Side-chain requirements of a nanobody directed at a MoaD/ThiS family protein

The target is a MoaD/ThiS family protein from Euzebya, or possibly one domain of it. The site combines a helical surface, where charged and nonpolar side chains lie together, with a neighbouring acidic loop. The binder is a nanobody of 125 residues.

Target sequence: MASTTVRLPGVLRPAIGGVREVSVNGTTVREAVEDLCRQHPTLTVRLFDEDGHLRRHVLCVHNGATTRLDDELALADGDELAILPAVSGG

Starting nanobody sequence: QVQLVESGGGSVQAGGSLRLSCAASGRISSIYAMAWFRQAPGKERENVAVISLRSGKAYYAESVKGRFTISRDNAKNTVYLQMNSLKPEDTAVYYCAASKVWIAGSVRPSSYDYWGQGTQVTVSS

In silico complex, binder last:
């Protein structure tokens, strides 16, 4: 179990009370994003479609690399996580 | 807040079939997925199947693909596990689980918030 902070884009701040970052825990990056959504349930439908896949206009970045959360990426203390808008997708 | 009750377990000879049911009650509007897990003696609990309560899409562990089918009632309060072509290695306690936050690929028990009591399935050769 590791702890880290997820940075959130400005467009999501109204849905989470104006915060820019949320402290999360997980063994994997996916679990950390699950923890984010448990703390702020309104994010679930903003980030994920009905099949549980990350929406095309949403990027998840782990230590500078994008992920679609399809794989098992280990989370370590001090890792950097961010949710960003995708600028190239439609 | 959400209660899950499994039923339908029992004993069957290899090659047989069983159908498990899981009835959900309580704050069921808060759950996005339901799943079946199983645990054999001395082994860790493992995912068998998951179904999205939003889309109805199903996902299966490789060991059960083609033999097991997860499905849900149209009212979305009950899920089923149809188990065909049962093998002795399918013997386990089967648990129903539900998640308030579900991401595709989440097959670890830690991704599930609510659990039933389990129902025993025994497959004899």

All structures and changes in affinity described here are computed, not measured. Numbering is sequential along each chain and follows no antibody scheme. Target residues are labelled as such, and all others belong to the nanobody.

In the starting model, CDR1 touches target T44 and V45, CDR2 meets the acidic loop at target E50 and D51, and CDR3 reaches across the helix from target R30 to R38. Each design is made from, and compared with, the best one so far, called the reference. Initially this is the starting nanobody.

The first design combines S55Q and I103V. S55 hydrogen-bonds to target D51 and the backbone of target E50, while I103 rests against target R30, V33, E34 and F48. Predicted affinity decreases sharply, and the nanobody cannot be placed reliably. Valine may underfill the space around target F48, or glutamine may be too long for the acidic loop, but the two effects cannot be separated.

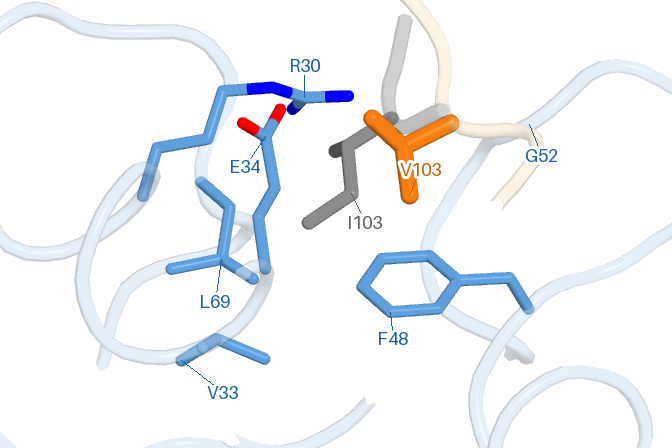
I103V among target R30, V33, E34 and F48, with the old side chain in gray, the new one in orange and target residues in blue. These views use one predicted model apiece and draw its polar contacts as dashes; the discussion ignores those that don't recur across predictions.

The second design carries Y32H and K57N. Y32 lies against target T44 and V45, and K57 against target D51. Predicted affinity increases, and this design becomes the reference. H32 retains only the contact with target T44, while N57 forms a hydrogen bond to target D51. Y59 shifts its bond from the backbone of that aspartate to its side chain, and S55 loses its bond to the target E50 backbone. A short amide may meet the aspartate better than a flexible lysine does, although either mutation could account for the gain.

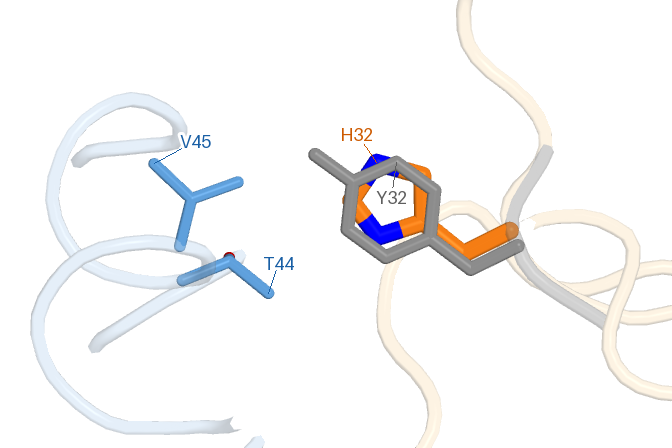
Y32H beside target T44 and V45.

Y59F and Y112F each remove a tyrosine hydroxyl. Y59 hydrogen-bonds to target D51, whereas Y112 only grazes target R38. The result is an increase in predicted affinity, and both mutations join Y32H and K57N in the reference. F59 lies against target D51, and F112 remains marginal. Elsewhere, R54 gains contact with target V45 and R108 bonds to target T27, while V101 and S106 lose interactions with target E34, and S110 with target E31. The hydroxyl at 59 appears dispensable, but this mixed exchange does not clearly explain the improvement.

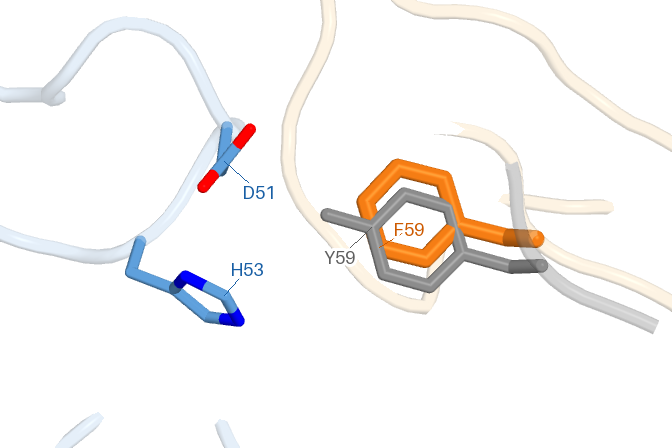
Y59F near target D51 and H53.

The next design pairs S55V with V101I. S55 touches target E50 and bonds to target D51, and V101 sits against target C37 and R38. A large decrease in predicted affinity follows. I101 additionally reaches target E34, but V55 cannot bond to the aspartate, and S52 and R54 lose backbone bonds to target E50 and D49, respectively. The loosening of CDR2 probably outweighs any benefit on the helix.

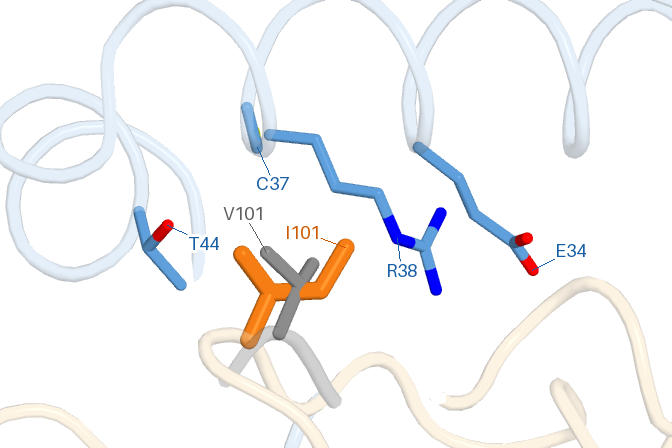
V101I beside target E34, C37 and R38.

S52Y and S111A replace serines in different loops. S52 bonds to the backbone of target E50, while S111 bonds to target E34 and, through its own backbone, to target R38. Predicted affinity falls steeply. Y52 spreads over target E50, D51 and G52 without the hydrogen bond, and A111 keeps only the backbone interaction. R54 also loses its hold on target V45 and D49. Broader contact seems a poor substitute for well-placed hydroxyls.

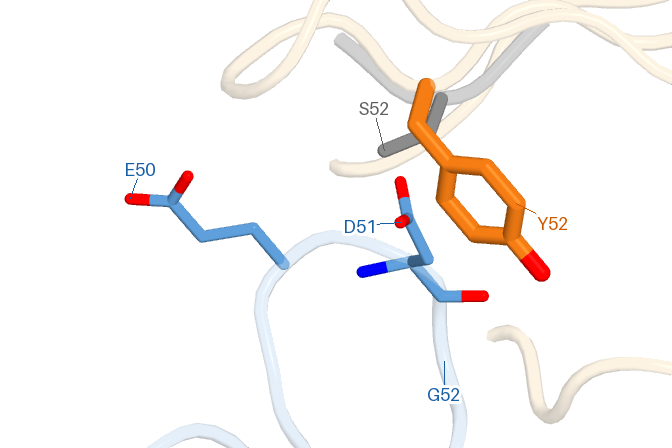
S52Y against target E50, D51 and G52.

In the design with S55T and S99G, the original serines bond to target D51 and R38, respectively. Predicted affinity decreases. T55 preserves its bond, but G99 makes no lasting contact, and R54 gives up its interactions with target V45 and D49. The cost may come from the missing bond to target R38, the flexibility of glycine, or a disturbance of R54 by the added methyl group next door.

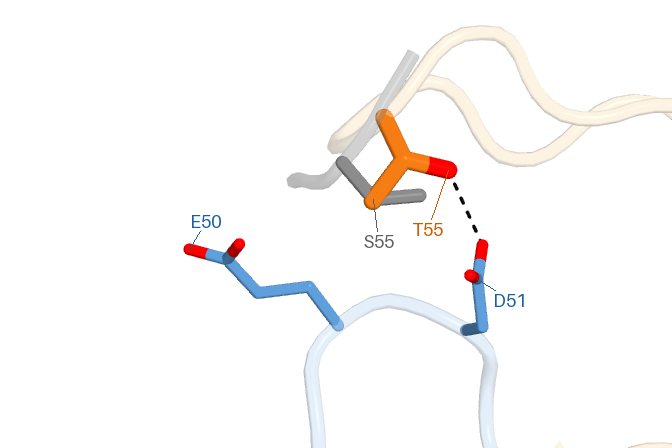
S55T beside target E50 and D51.

S55H and R108H introduce histidines at separate parts of the site. S55 bonds to target D51, while R108 forms a hydrogen bond with target T27 and a salt bridge with target E31. Here predicted affinity decreases greatly, and the model settles on no dependable binding arrangement. Histidine is bulkier than serine and, unlike arginine, mostly neutral, so both crowding and lost charge pairing are plausible.

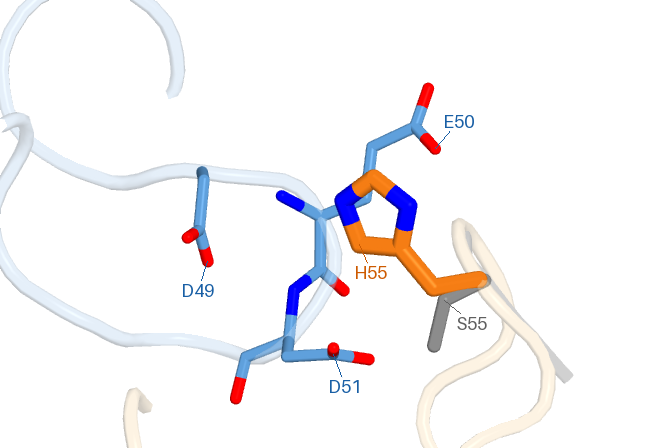
S55H superimposed on the reference pose, near target D49, E50 and D51.

Within CDR3, I103P is combined with G105S. I103 occupies the patch around target V33 and F48, and the backbone of G105 bonds to target R30. Predicted affinity drops markedly, with no trustworthy complex to inspect. Proline restricts the backbone and serine removes the conformational freedom of glycine, so either could distort this stretch of the loop.

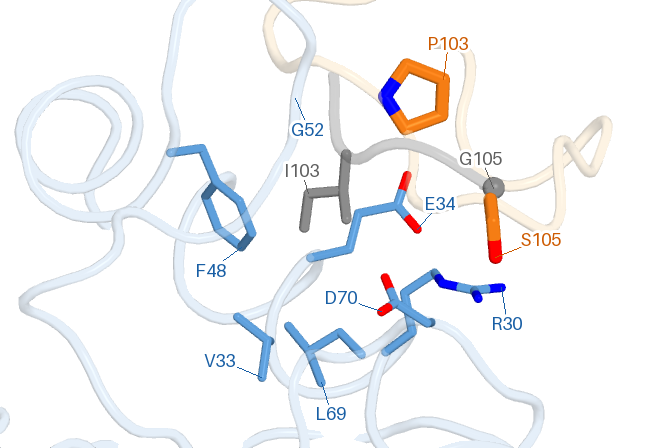
I103P and G105S overlaid on the reference pose, with target R30, V33, E34 and F48.

R54Y and S55T alter adjacent CDR2 residues. R54 lies along target V45 and E50 and bonds to the backbone of target F48 and D49, while S55 bonds to target D51. The pair produces a large decrease in predicted affinity. T55 keeps its bond, but Y54 only brushes target E50. Although the mutation removes a positive charge close to target R55, the arginine's backbone bonds probably matter more than that repulsion.

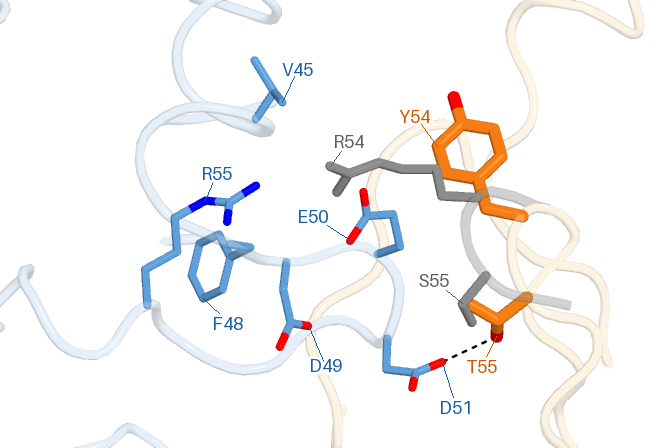
R54Y and S55T with target V45, F48, D49, E50, D51 and R55.

Another design joins W102H to R108H. W102 bonds to the backbone of target D51, and R108 engages target T27 and E31. Predicted affinity is far lower, and the position of the nanobody becomes uncertain. Histidine can donate a hydrogen bond, but it may lack the reach of either original side chain.

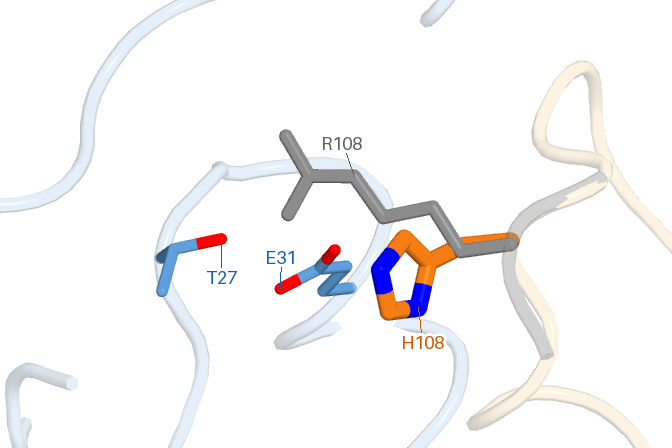
R108H placed on the reference pose, beside target T27 and E31.

R54W and G105R exchange the arginine that bonds to the backbone of target F48 and D49, and the glycine that bonds to target R30. They decrease predicted affinity severely and leave no credible pose. Tryptophan is unlikely to reproduce the bonding of a guanidinium group, and an arginine at 105 could crowd or repel target R30.

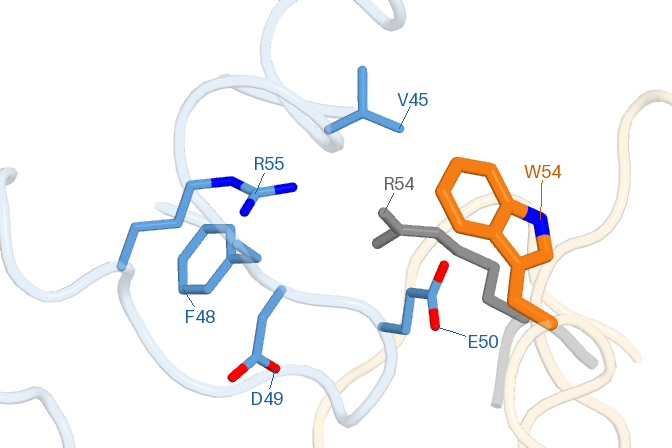
R54W superimposed on the reference pose, among target V45, F48, D49, E50 and R55.

S55L is next tested with S106Y. S55 bonds to target D51, whereas S106 only skims target R30 and E34. The decrease in predicted affinity is large, and the new contacts cannot be assigned with confidence. Leucine has no hydroxyl to offer the aspartate, and tyrosine may not fit where a serine sits close to the helix.

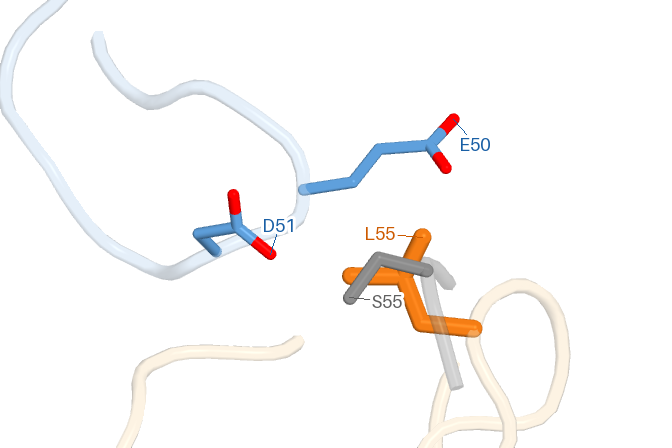
S55L near target E50 and D51.

R54K and S106I change the arginine bonded to the target loop backbone and the serine lightly touching target R30 and E34. Predicted affinity decreases strongly. K54 retains contact only with target E50. I106 reaches target E72 and makes a backbone bond to target R30, but G105, S99 and R108 lose their bonds to target R30, R38 and T27, respectively. Positive charge alone seems insufficient at 54, although the changes along CDR3 may also contribute.

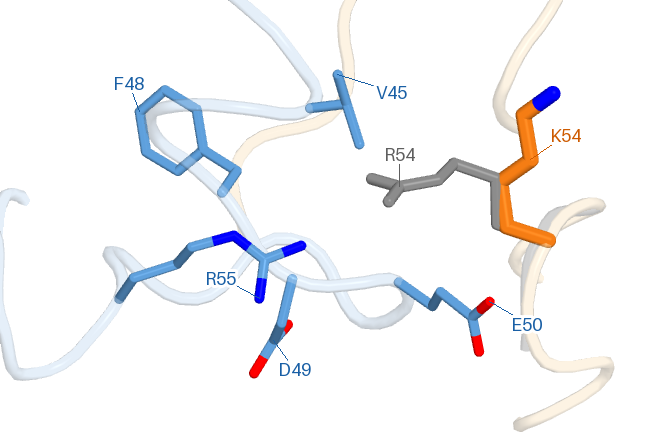
R54K with target V45, F48, D49, E50 and R55.

R54F is paired with A104L. R54 bonds to the backbone of target F48 and D49. A104 nestles against target G52 and H53, with its backbone bonded to target R30 and G52. This design shows a steep decrease in predicted affinity and no well-defined complex. A phenyl ring cannot supply the arginine's hydrogen bonds, and leucine may push the closely paired backbones apart.

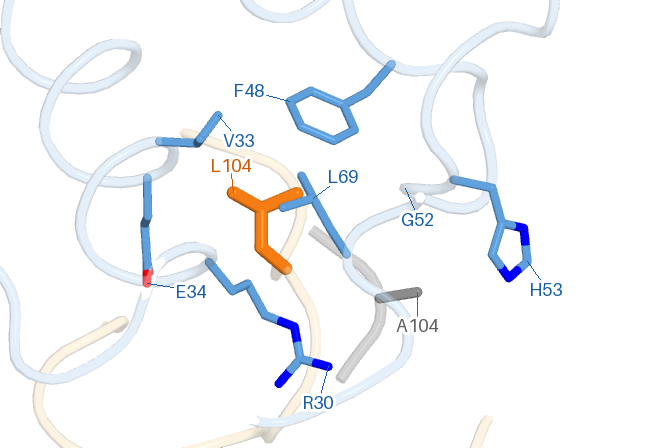
A104L overlaid on the reference pose, near target R30, F48, G52 and H53.

R108V and S111V place valines opposite the helix, where R108 pairs with target E31 and S111 bonds to target E34 and R38. Predicted affinity falls far below that of the reference, and no reliable placement emerges. The likely difficulty is that nonpolar side chains leave the target glutamates without these partners.

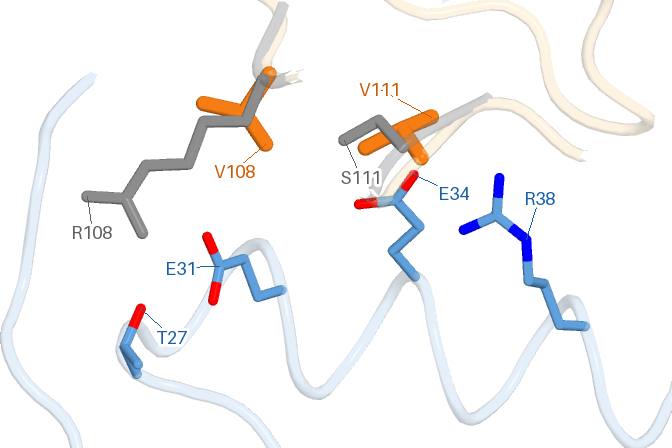
R108V and S111V placed on the reference pose, with target T27, E31, E34 and R38.

R54Q and D113S each replace a charge with a neutral polar group. R54 bonds to the target loop backbone, and D113 forms a salt bridge with target R38. Predicted affinity decreases substantially. Q54 touches only target E50, S113 has no persistent partner, and S99 also loses its bond to target R38. Weaker attachment at both the loop and the helix is the probable cause.

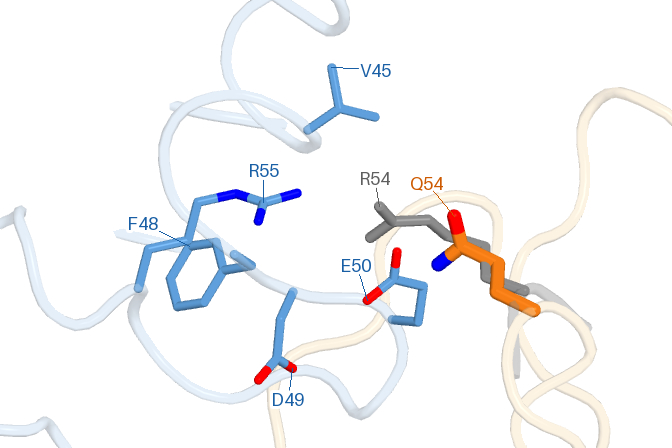
R54Q among target V45, F48, D49, E50 and R55.

R54K appears again, now with the reversion F59Y. R54 spans target V45, F48, D49 and E50, and F59 rests against target D51. The outcome is a large decrease in predicted affinity. K54 again keeps only target E50, and Y59 makes glancing contact with target D51 and H53. The same loss in both lysine designs suggests that a single amino group cannot match the several hydrogen-bond donors of arginine.

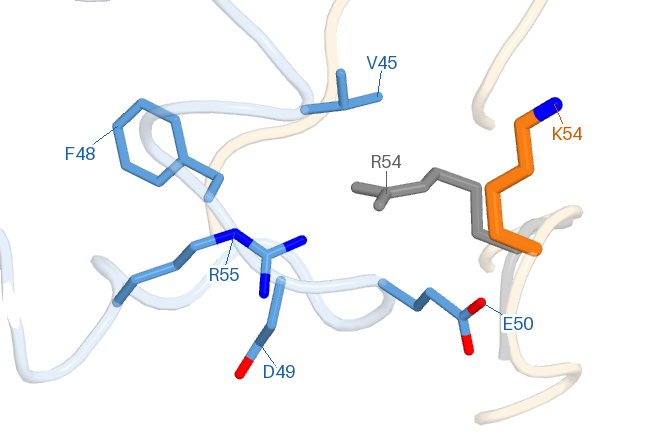
R54K beside target V45, F48, D49 and E50.

H32Y and F59Y restore two starting tyrosines, at positions where H32 touches target T44 and F59 touches target D51. Predicted affinity decreases. Y32 regains target V45, Y59 bonds to the backbone of target D51, and V101 and S106 recover interactions with target E34, so the contacts do not explain the decline. The comparison supports H32 and F59 as a pair without showing which matters more.

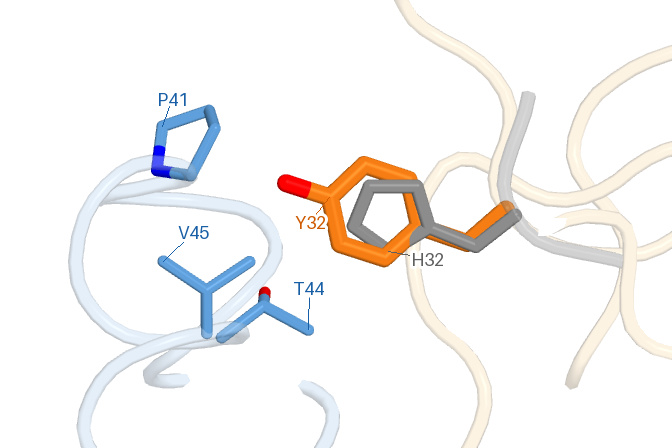
H32Y near target P41, T44 and V45.

The best design overall is the third, which carries Y32H, K57N, Y59F and Y112F. Its predicted affinity is higher than that of the starting nanobody, and its interface is modelled with moderate confidence.

Final nanobody sequence: QVQLVESGGGSVQAGGSLRLSCAASGRISSIHAMAWFRQAPGKERENVAVISLRSGNAFYAESVKGRFTISRDNAKNTVYLQMNSLKPEDTAVYYCAASKVWIAGSVRPSSFDYWGQGTQVTVSS

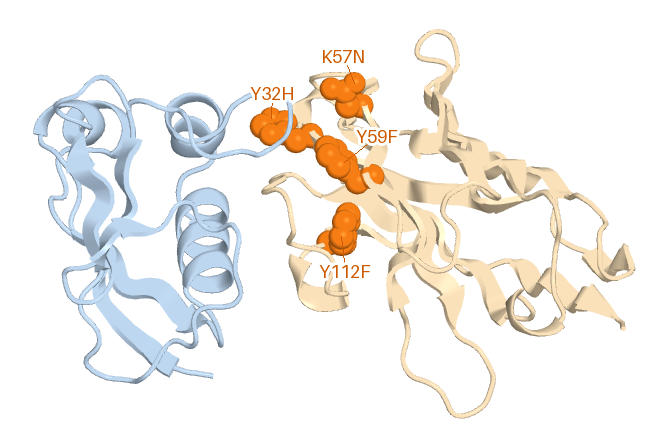
The whole final complex, with the target in pale blue, the nanobody in pale orange and the side chains that differ from the start as orange spheres.

At the target's acidic loop, the predictions favor hydrogen-bond donors of a particular length and shape. These are serine at 52 and 55 and asparagine at 57, facing target E50 and D51, and arginine at 54, reaching the backbone of target F48 and D49. W102 adds a bond to the same loop. Phenylalanine at 59 and histidine at 32 are together preferred to tyrosines. Because every design changes two residues, each preference at a single position remains an inference, best supported at 54 and 55, where every replacement tried accompanies lower predicted affinity.

Along the helix, the predictions favor isoleucine at 103 against target V33 and F48, followed by small residues at 104 and 105 that let the backbone approach target R30 and G52. Around this centre they favor complementary polar partners: R108 for target E31, S111 for target E34, and S99 and D113 for target R38. They weigh against enlarging the small residues closest to the target, removing salt bridges, treating lysine as equivalent to arginine, and trading well-placed hydrogen bonds for additional nonpolar contact.